The target is a ThiS family protein from Acinetobacter.

Target sequence: MAEIKIKIETYGVIERHLPKDLILSCIENGLVAEILKQISDRYPDSLKSLDRCACAIGDEIISRHQKLSKDCTLVLLSPVAGG

Starting binder sequence: QYKFEFDRKQAREFFKFFKEMLKELWEEADEEDIEELEEIEELLKAFEEVLKAEDTEKVEKILISLLRKIVSRLLRYLRRKRERKERRKRRRKQ

A model of the two together, with the target as the first chain:
């Protein structure tokens, strides 16, 4: 029953929809996608930006299907909306 | 592939995003920052050049590799600048 803490960093349009110091918890080996769902459930206005963002941990872009095994900072990079 | 590959439209959106971020970073740059920002600019120029190529599987792999390098360098740069600003604020107590 280990919980891990995920700090959220944001760059781009998604900054408008999330608080600055957002920290979430999940069970060890939770998916990045599940963290994103927690965010969109709490902040529905972020859904469009979350759908278009790239996710990174440390300095590596990661898949939304990747499992999170320890405390980390999840970076969300949301380019300017529009075509 | 396990990772979702981004399309050419999304790659152009990230190019614009990085270009705008880099402009803002240059406005705040110190002498120590010039070399690092120039390296990021070189990666961004390479990214733009590859965007002109045909949309093939090989070109997409190169774009993803460049994207990772650009994100890596930008995030390291931003963290270092943030930490320096915080340390300077703590030292400036009078």
């Amino acid at each position: 029953m280990a919980e891990i803490k995920i700090k959220i960093e944001t760059y781009g349009v998604i900054e408008r929809h999330l608080p600055k110091d957002l920290i979430l918890s999940c069970i060890e080996n939770g998916l990045v996608a599940e963290i994103l769902k927690q965010i969109s459930d709490r902040y529905p206005d972020s859904l469009k930006s979350l759908d278009r963002c790239a996710c990174a941990i440390g300095d590596e872009i990661i898949s939304r299907h990747q499992k999170l095994s320890k405390d980390c900072t999840l970076v969300l990079l949301s380019p300017v909306a529009g075509g | 592939q396990y990772k979702f590959e981004f399309d050419r439209k999304q790659a152009r959106e990230f190019f614009k995003f990085f270009k705008e971020m880099l402009k803002e970073l240059w406005e705040e740059a110190d002498e120590e920052d010039i070399e690092e920002l120039e390296e990021i600019e070189e990666l961004l120029k390479a990214f733009e050049e590859v965007l002109k190529a045909e949309d093939t599987e090989k070109v997409e792999k190169i774009l993803i590799s460049l994207l990772r390098k650009i994100v890596s360098r930008l995030l390291r740069y931003l963290r270092r600048k943030r930490e320096r600003k915080e340390r300077r604020k703590r030292r400036r107590k009078q």

All structures and changes in binding here are computed predictions, not measurements.

## Variant 1: K3W + L75W

The starting binder is the first reference, the design to beat. Its loop residue K3 grazes target S63, and L75 in helix 3 lightly touches target Y11, A56, G58 and V75. What is the binding outcome of K3W + L75W?

Prediction: A large reduction. No reliable bound arrangement emerges. Tryptophan may be too bulky at position 75, though either mutation could be responsible.

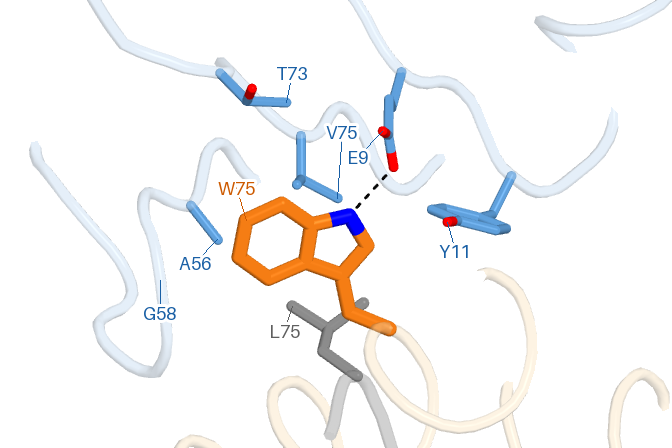
L75W near target Y11, A56, G58 and V75, with the old side chain gray, the new one orange and target residues blue. Each close-up shows one of several predicted models, with close polar atoms joined by dashes; the text counts only contacts that most of the models share.

## Variant 2: Y2H + F17Y + L67V + R82Y

Y2 brushes target S63 and Q66, and F17 in helix 1 rests against target Y11, G12, L77 and P79. L67 meets target I61, while R82 forms a salt bridge with target E9. Does this variant bind better or worse than the reference?

Prediction: Far worse. The binder cannot be placed with confidence. Altering nonpolar contacts while removing a charge pair plausibly costs too much.

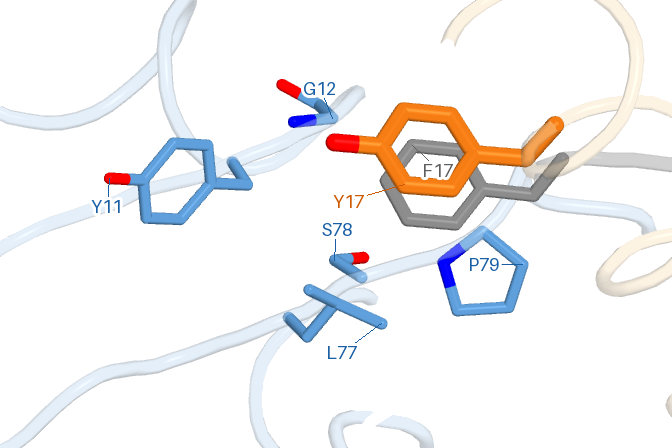
F17Y beside target Y11, G12, L77 and P79.

## Variant 3: S65D + R76E

In helix 3, S65 has no lasting target contact, and R76 pairs with target D59. After S65D + R76E, does binding go down?

Prediction: No, it goes up, and this becomes the reference. Neither new residue holds onto the target, but binder R82 now bridges to target E15, hydrogen-bonds to the T10 backbone and lies against Y11. Giving up the D59 pair may let the binder settle differently.

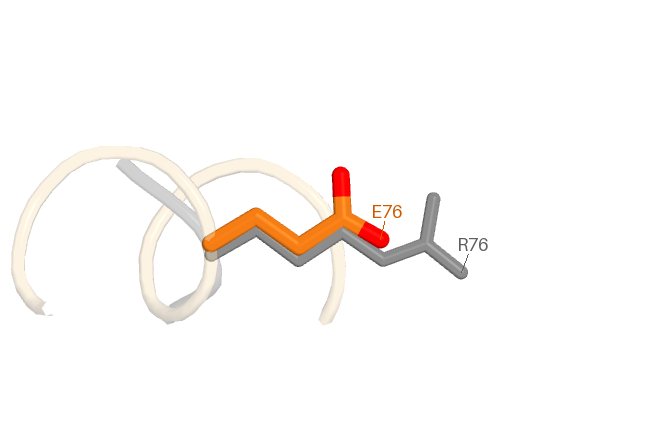
R76E, with the old binder overlaid on the new pose and no target residue close enough to draw.

## Variant 4: F17Y + S72E

F17 now covers target C53, A54, L77 and P79, and S72 just reaches target D59. How does F17Y + S72E alter recognition of the target?

Prediction: Recognition worsens greatly. Y17 touches only target S78 and P79, and E72 sits against the like-charged target D59, although binder F14 picks up target A54. Repulsion and a hydroxyl on a nonpolar patch probably both hurt.

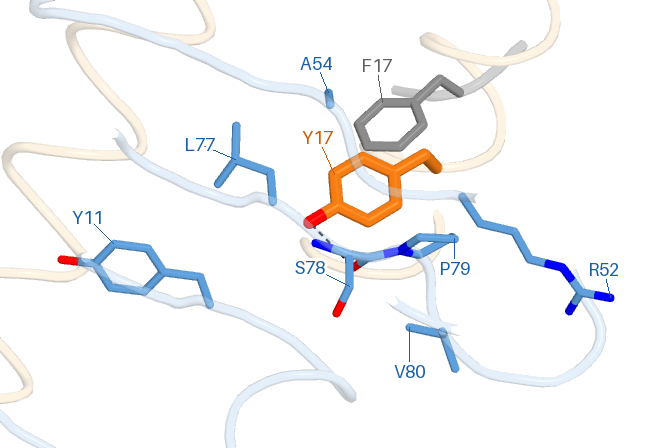
F17Y with target A54, L77, S78 and P79.

## Variant 5: F14I + F18E

Both helix 1 phenylalanines lean on target I61. What would you expect from F14I + F18E?

Prediction: Expect much weaker binding. The model finds no dependable placement. A smaller side chain and a carboxylate are probably poor substitutes for rings around an isoleucine.

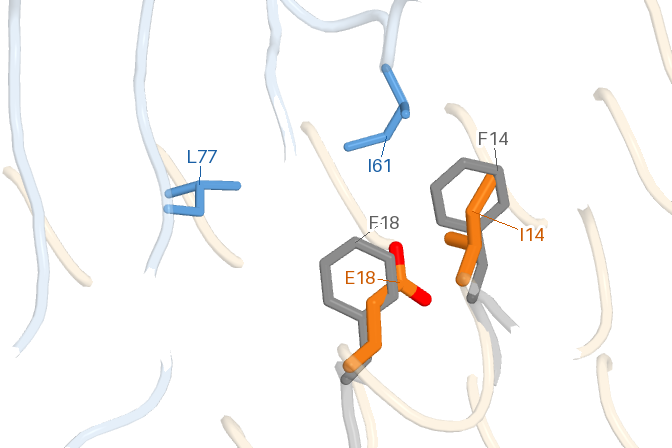
F14I + F18E near target I61 and L77.

## Variant 6: F17V + M21Q + R82Y + E86T

F17 and M21 share target P79, with F17 extending to C53, A54 and L77. R82 engages target T10, Y11 and E15, and E86 pairs with target K20. What happens to binding with these mutations?

Prediction: A large reduction. The position of the binder becomes uncertain. Nonpolar surface and charge pairs are removed together, so the cause cannot be narrowed down.

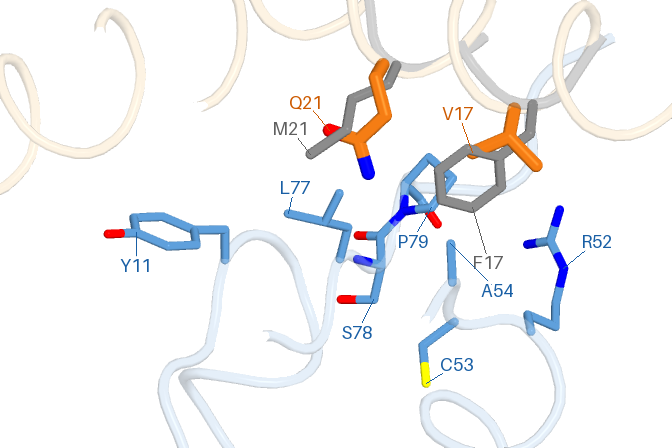
F17V + M21Q overlaid on the reference pose, near target C53, A54, L77 and P79.

## Variant 7: F14Y + E24L + R79L + E86D

F14 contacts target I61, and E24 contacts target V80. R79 and E86 form salt bridges with target E9 and K20, respectively. Is binding better or worse after these mutations?

Prediction: Worse. Y14 and L24 keep their partners, but L79 only skims target Y11 and the shorter D86 lets go of target K20. The broken bridges likely outweigh relief of a repulsion between binder K89 and target K20.

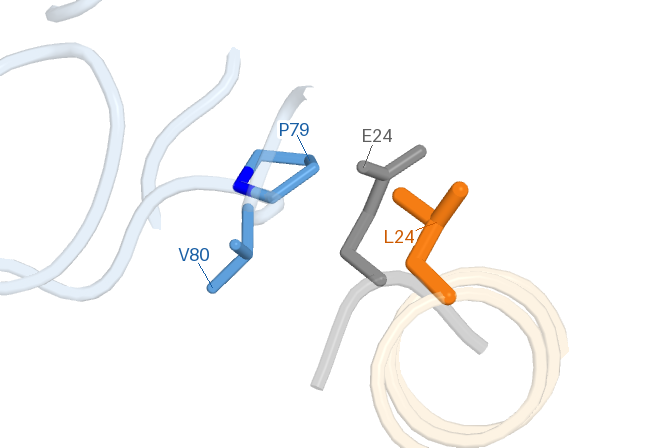
E24L beside target P79 and V80.

## Variant 8: F14M + F17L + M21Y + E24D

Along helix 1, F14 meets target I61, F17 spans target C53, A54, L77 and P79, M21 touches target P79, and E24 touches target V80. Do these mutations lower binding?

Prediction: Yes, it goes down. M14 adds target A54, D24 keeps V80, and Y21 reaches target Y11 and hydrogen-bonds to the G12 backbone. However, L17 retains only target P79, suggesting that the gains cannot replace the ring's broad coverage.

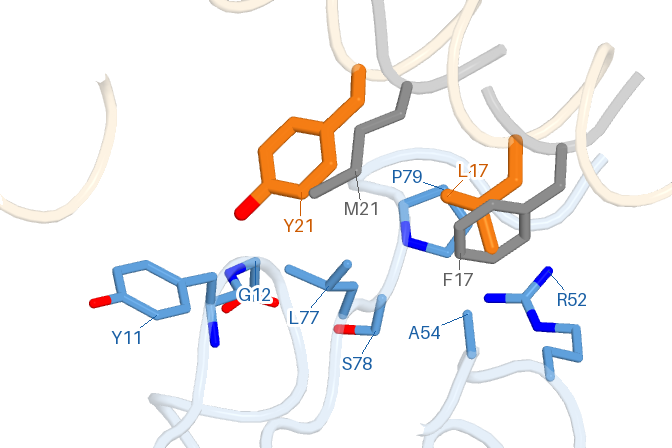
F17L + M21Y with target Y11, G12, L77 and P79.

## Variant 9: F4Y + R68P

Loop residue F4 grazes target I61, and R68 in helix 3 lies against target D59. How does F4Y + R68P affect recognition?

Prediction: Recognition worsens sharply. Y4 shifts to target S63, and P68 hardly reaches target D59. Proline lacks a backbone NH and may distort the helix, while also removing a positive charge beside an acidic loop.

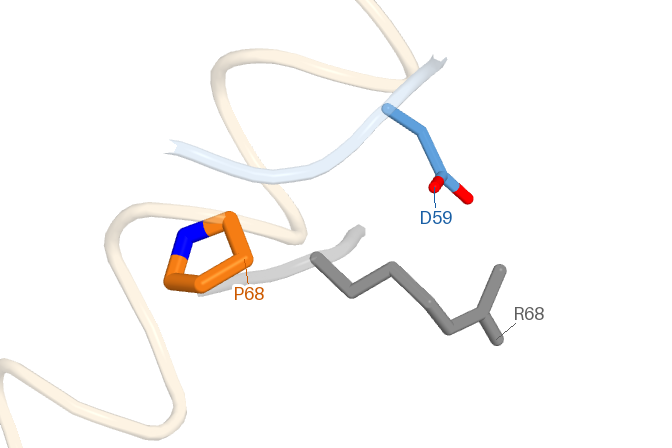
R68P next to target D59.

## Variant 10: R79M + K89A

R79 pairs with target E9, while K89 sits near the like-charged target K20. What would you expect from R79M + K89A?

Prediction: Expect far weaker binding. A89 loses touch with the target, and M79 merely brushes target Y11. Removing a repulsion should help, so the missing E9 salt bridge is the likelier cause, consistent with variant 7.

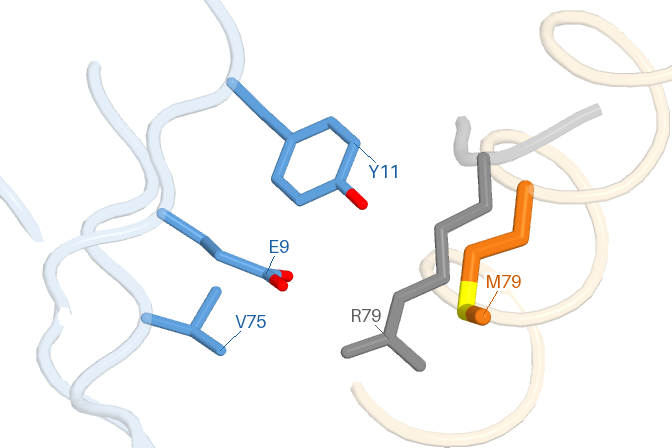
R79M near target E9, Y11 and V75.

## Variant 11: M21P + L75R

M21 rests on target P79, and L75 makes light contact with target Y11, G58, V75 and L77. What is the binding outcome of M21P + L75R?

Prediction: A steep reduction. No trustworthy complex is found. Proline may kink helix 1, and arginine brings bulk and charge to a largely nonpolar surface.

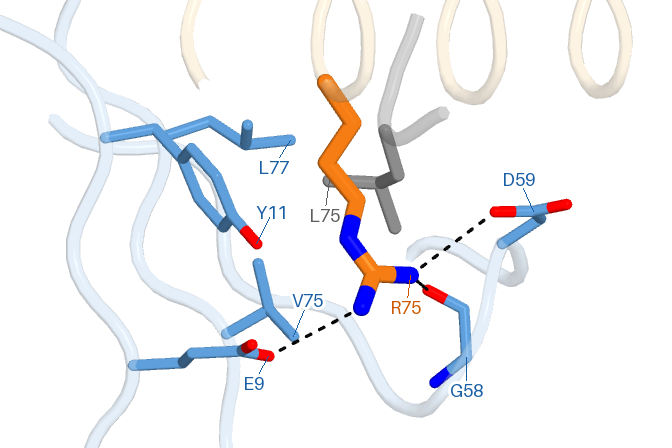
L75R among target Y11, G58, V75 and L77.

## Variant 12: F4I + E13Y + I34S + R82K

F4 skims target I61, and R82 engages target T10, Y11 and E15. Neither E13 in helix 1 nor I34 in helix 2 makes steady target contact. Does this variant bind better or worse than the reference?

Prediction: Better, so it becomes the reference. I4 settles against target I61, Y13 grazes target R52, and S34 stays off the interface. K82 preserves the arginine's interactions, and binder F18 gains target L77. Closer nonpolar packing may explain the gain, though no mutation is isolated.

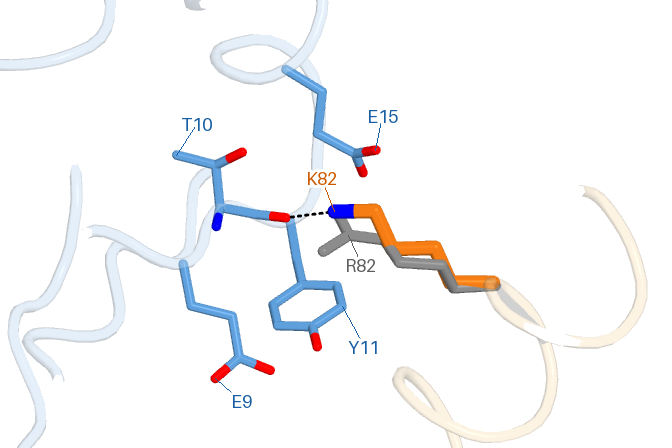
R82K with target E9, T10, Y11 and E15.

## Variant 13: F14L + F18I

F14 touches target I61, and F18 touches both I61 and L77. After F14L + F18I, does binding fall?

Prediction: Yes, it falls. Neither replacement keeps a steady contact, and binder L75 loses target Y11 and V75. Both new residues are hydrophobic, so the rings' size and shape seem to matter.

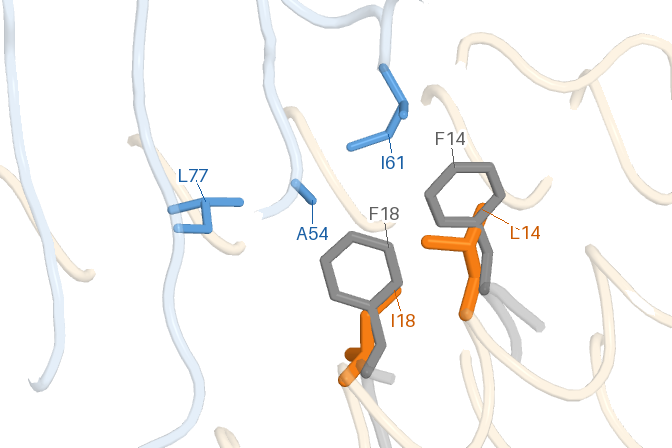
F14L + F18I near target A54, I61 and L77.

## Variant 14: F14Y + A53K

F14 lies against target I61, and A53, in a binder loop, has no stable target contact. How does F14Y + A53K change recognition?

Prediction: Recognition improves, giving a new reference. Y14 keeps target I61 and K53 gains no partner, so the contacts do not explain the improvement. F14Y also appears in variant 7, whose decline more likely reflects its other mutations.

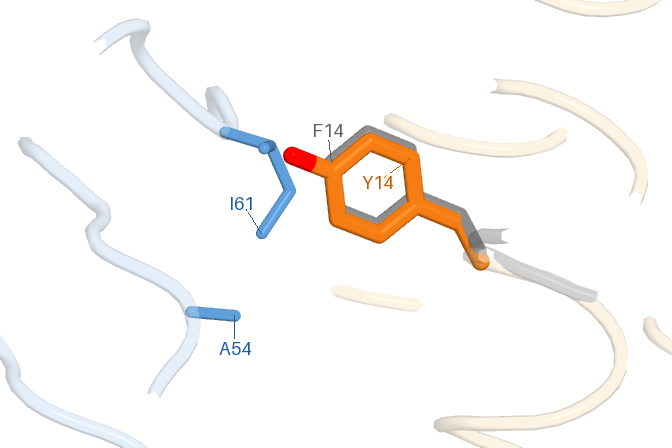
F14Y beside target A54 and I61.

## Variant 15: K3P + F17H + F18N + R79P

K3 brushes target Q66, and R79 pairs with target E9. F17 covers target A54, L77 and P79, and F18 covers target I61 and L77. What would you expect from these mutations?

Prediction: Expect much weaker binding. The binder finds no convincing position. Polar residues replace nonpolar rings, and P79 removes a salt bridge and may bend helix 3; any of these could contribute.

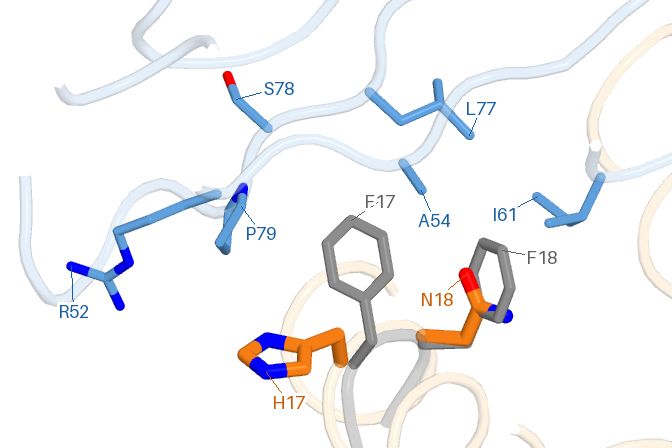
F17H + F18N overlaid on the reference pose, near target A54, I61, L77 and P79.

## Variant 16: K3L + L78Q

K3 only just reaches target Q66, while L78 in helix 3 rests on target Y11. What does K3L + L78Q do to binding?

Prediction: It reduces it. Both positions keep their partners, and binder F17, E20 and S72 even gain target C53, P79 and D59, respectively. The contacts offer no clear cause, though glutamine may suit the Y11 ring less well than leucine.

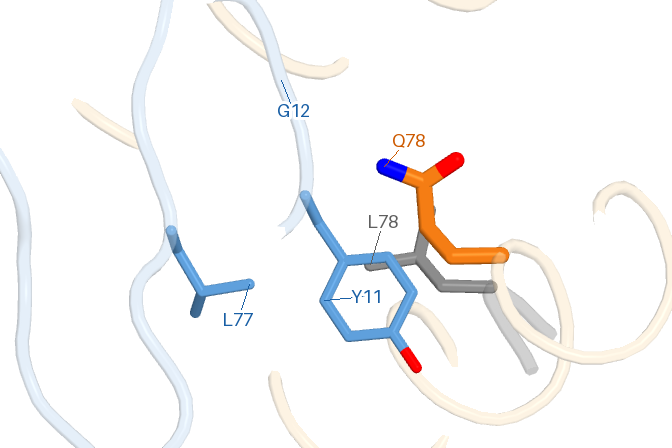
L78Q with target Y11, G12 and L77.

## Variant 17: K3G + E5K + R68E + E86L

K3 grazes target Q66, and E5 has no regular partner. R68 now bridges to target E60, and E86 to target K20. Is binding better or worse with these mutations?

Prediction: Worse. G3 and K5 change little, but E68 faces target E60 with a like charge and L86 releases target K20. Binder L75 also loses target V75. The lost charge pairs probably outweigh new contacts from binder I4 and S72 to target S63 and D59.

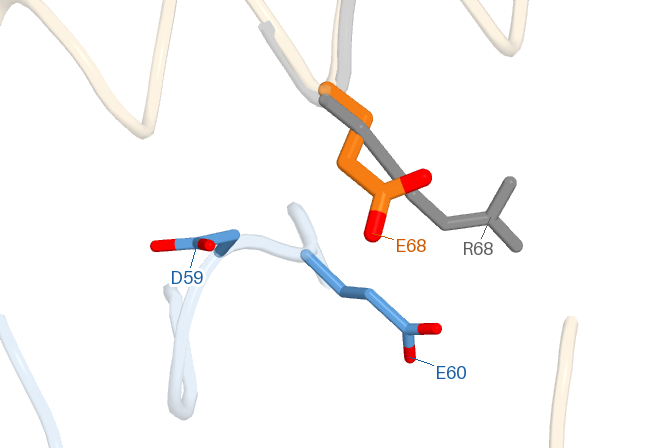
R68E near target D59 and E60.

## Variant 18: Y2E + I4K + R68Y + R79K

Y2 nestles against target I57, I62 and Q66, and I4 against target I61. R68 and R79 pair with target E60 and E9, respectively. Does binding drop after these mutations?

Prediction: Yes, it drops steeply. E2 and K4 disengage, Y68 moves to target D59, and K79 lies on target Y11. Both salt bridges vanish, and a new hydrogen bond from binder S72 to target D59 does not compensate. Charges likely fit poorly against the isoleucines, and lysine may lack the reach for E9.

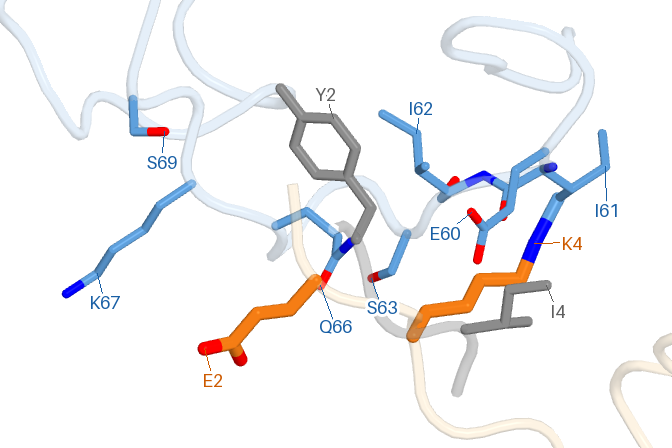
Y2E + I4K near target I61, I62, S63 and Q66.

## Variant 19: F17I + L67F

F17 spans target A54, L77 and P79, and L67 meets target I61. How does F17I + L67F alter recognition?

Prediction: Recognition worsens. F67 keeps target I61, but I17 holds only target P79, and binder L75 loses target V75. Binder Y13 gains a hydrogen bond to the target R52 backbone, and Y14 reaches target A54. As in variant 8, the missing ring at position 17 is the likely cost.

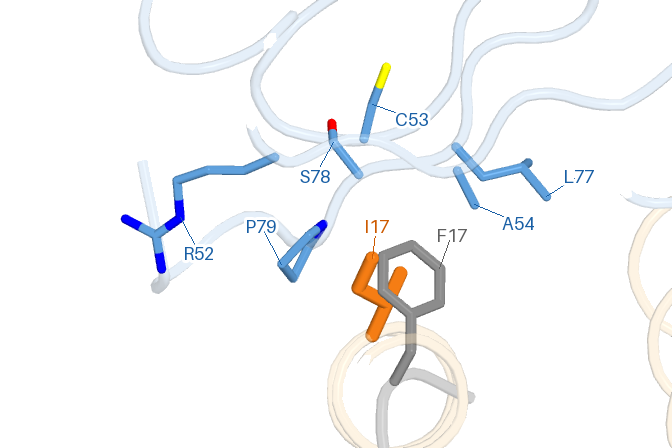
F17I with target A54, L77 and P79.

## What the target wants from a binder

The best design is variant 14, carrying F4I + E13Y + F14Y + I34S + A53K + S65D + R76E + R82K. It is predicted to bind far better than the start, with a confidently modelled interface.

Final binder sequence: QYKIEFDRKQARYYFKFFKEMLKELWEEADEEDSEELEEIEELLKAFEEVLKKEDTEKVEKILIDLLRKIVSRLLEYLRRKKERKERRKRRRKQ

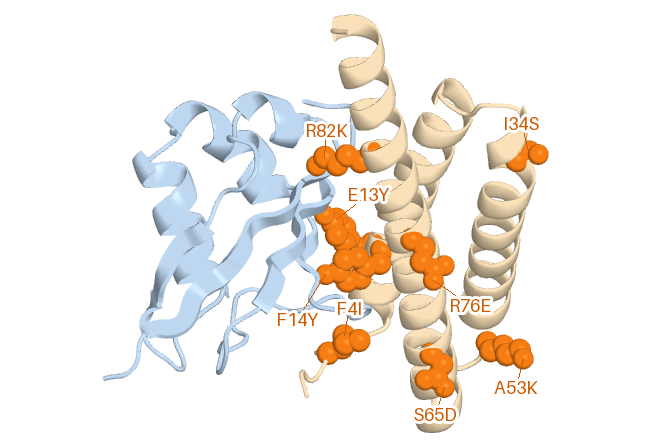
The final complex, with the target pale blue, the binder pale orange and side chains that differ from the start as orange spheres.

The predictions favor nonpolar cover for target I61, supplied by binder I4, Y14, F18, L67 and V71, with Y2 on nearby target I57 and I62. Aromatic rings are preferred at binder positions 14 and 18. Phenylalanine at 17 spans target A54, L77 and P79, and every variant replacing it fares worse, even with tyrosine. Binder L75 and L78 provide a nonpolar face for target Y11.

They also favor complementary charges around this core: binder R68 for target E60, R79 for target E9, lysine or arginine at 82 for target E15, and E86 for target K20. Not every salt bridge is needed, since the design improves while losing the one between binder R76 and target D59.

The changes to avoid appear to be helix prolines, acids facing target D59 or E60, bulky replacements for binder L75, and smaller or polar side chains in place of the helix 1 rings. Because the mutations come in groups, each of these preferences remains an inference.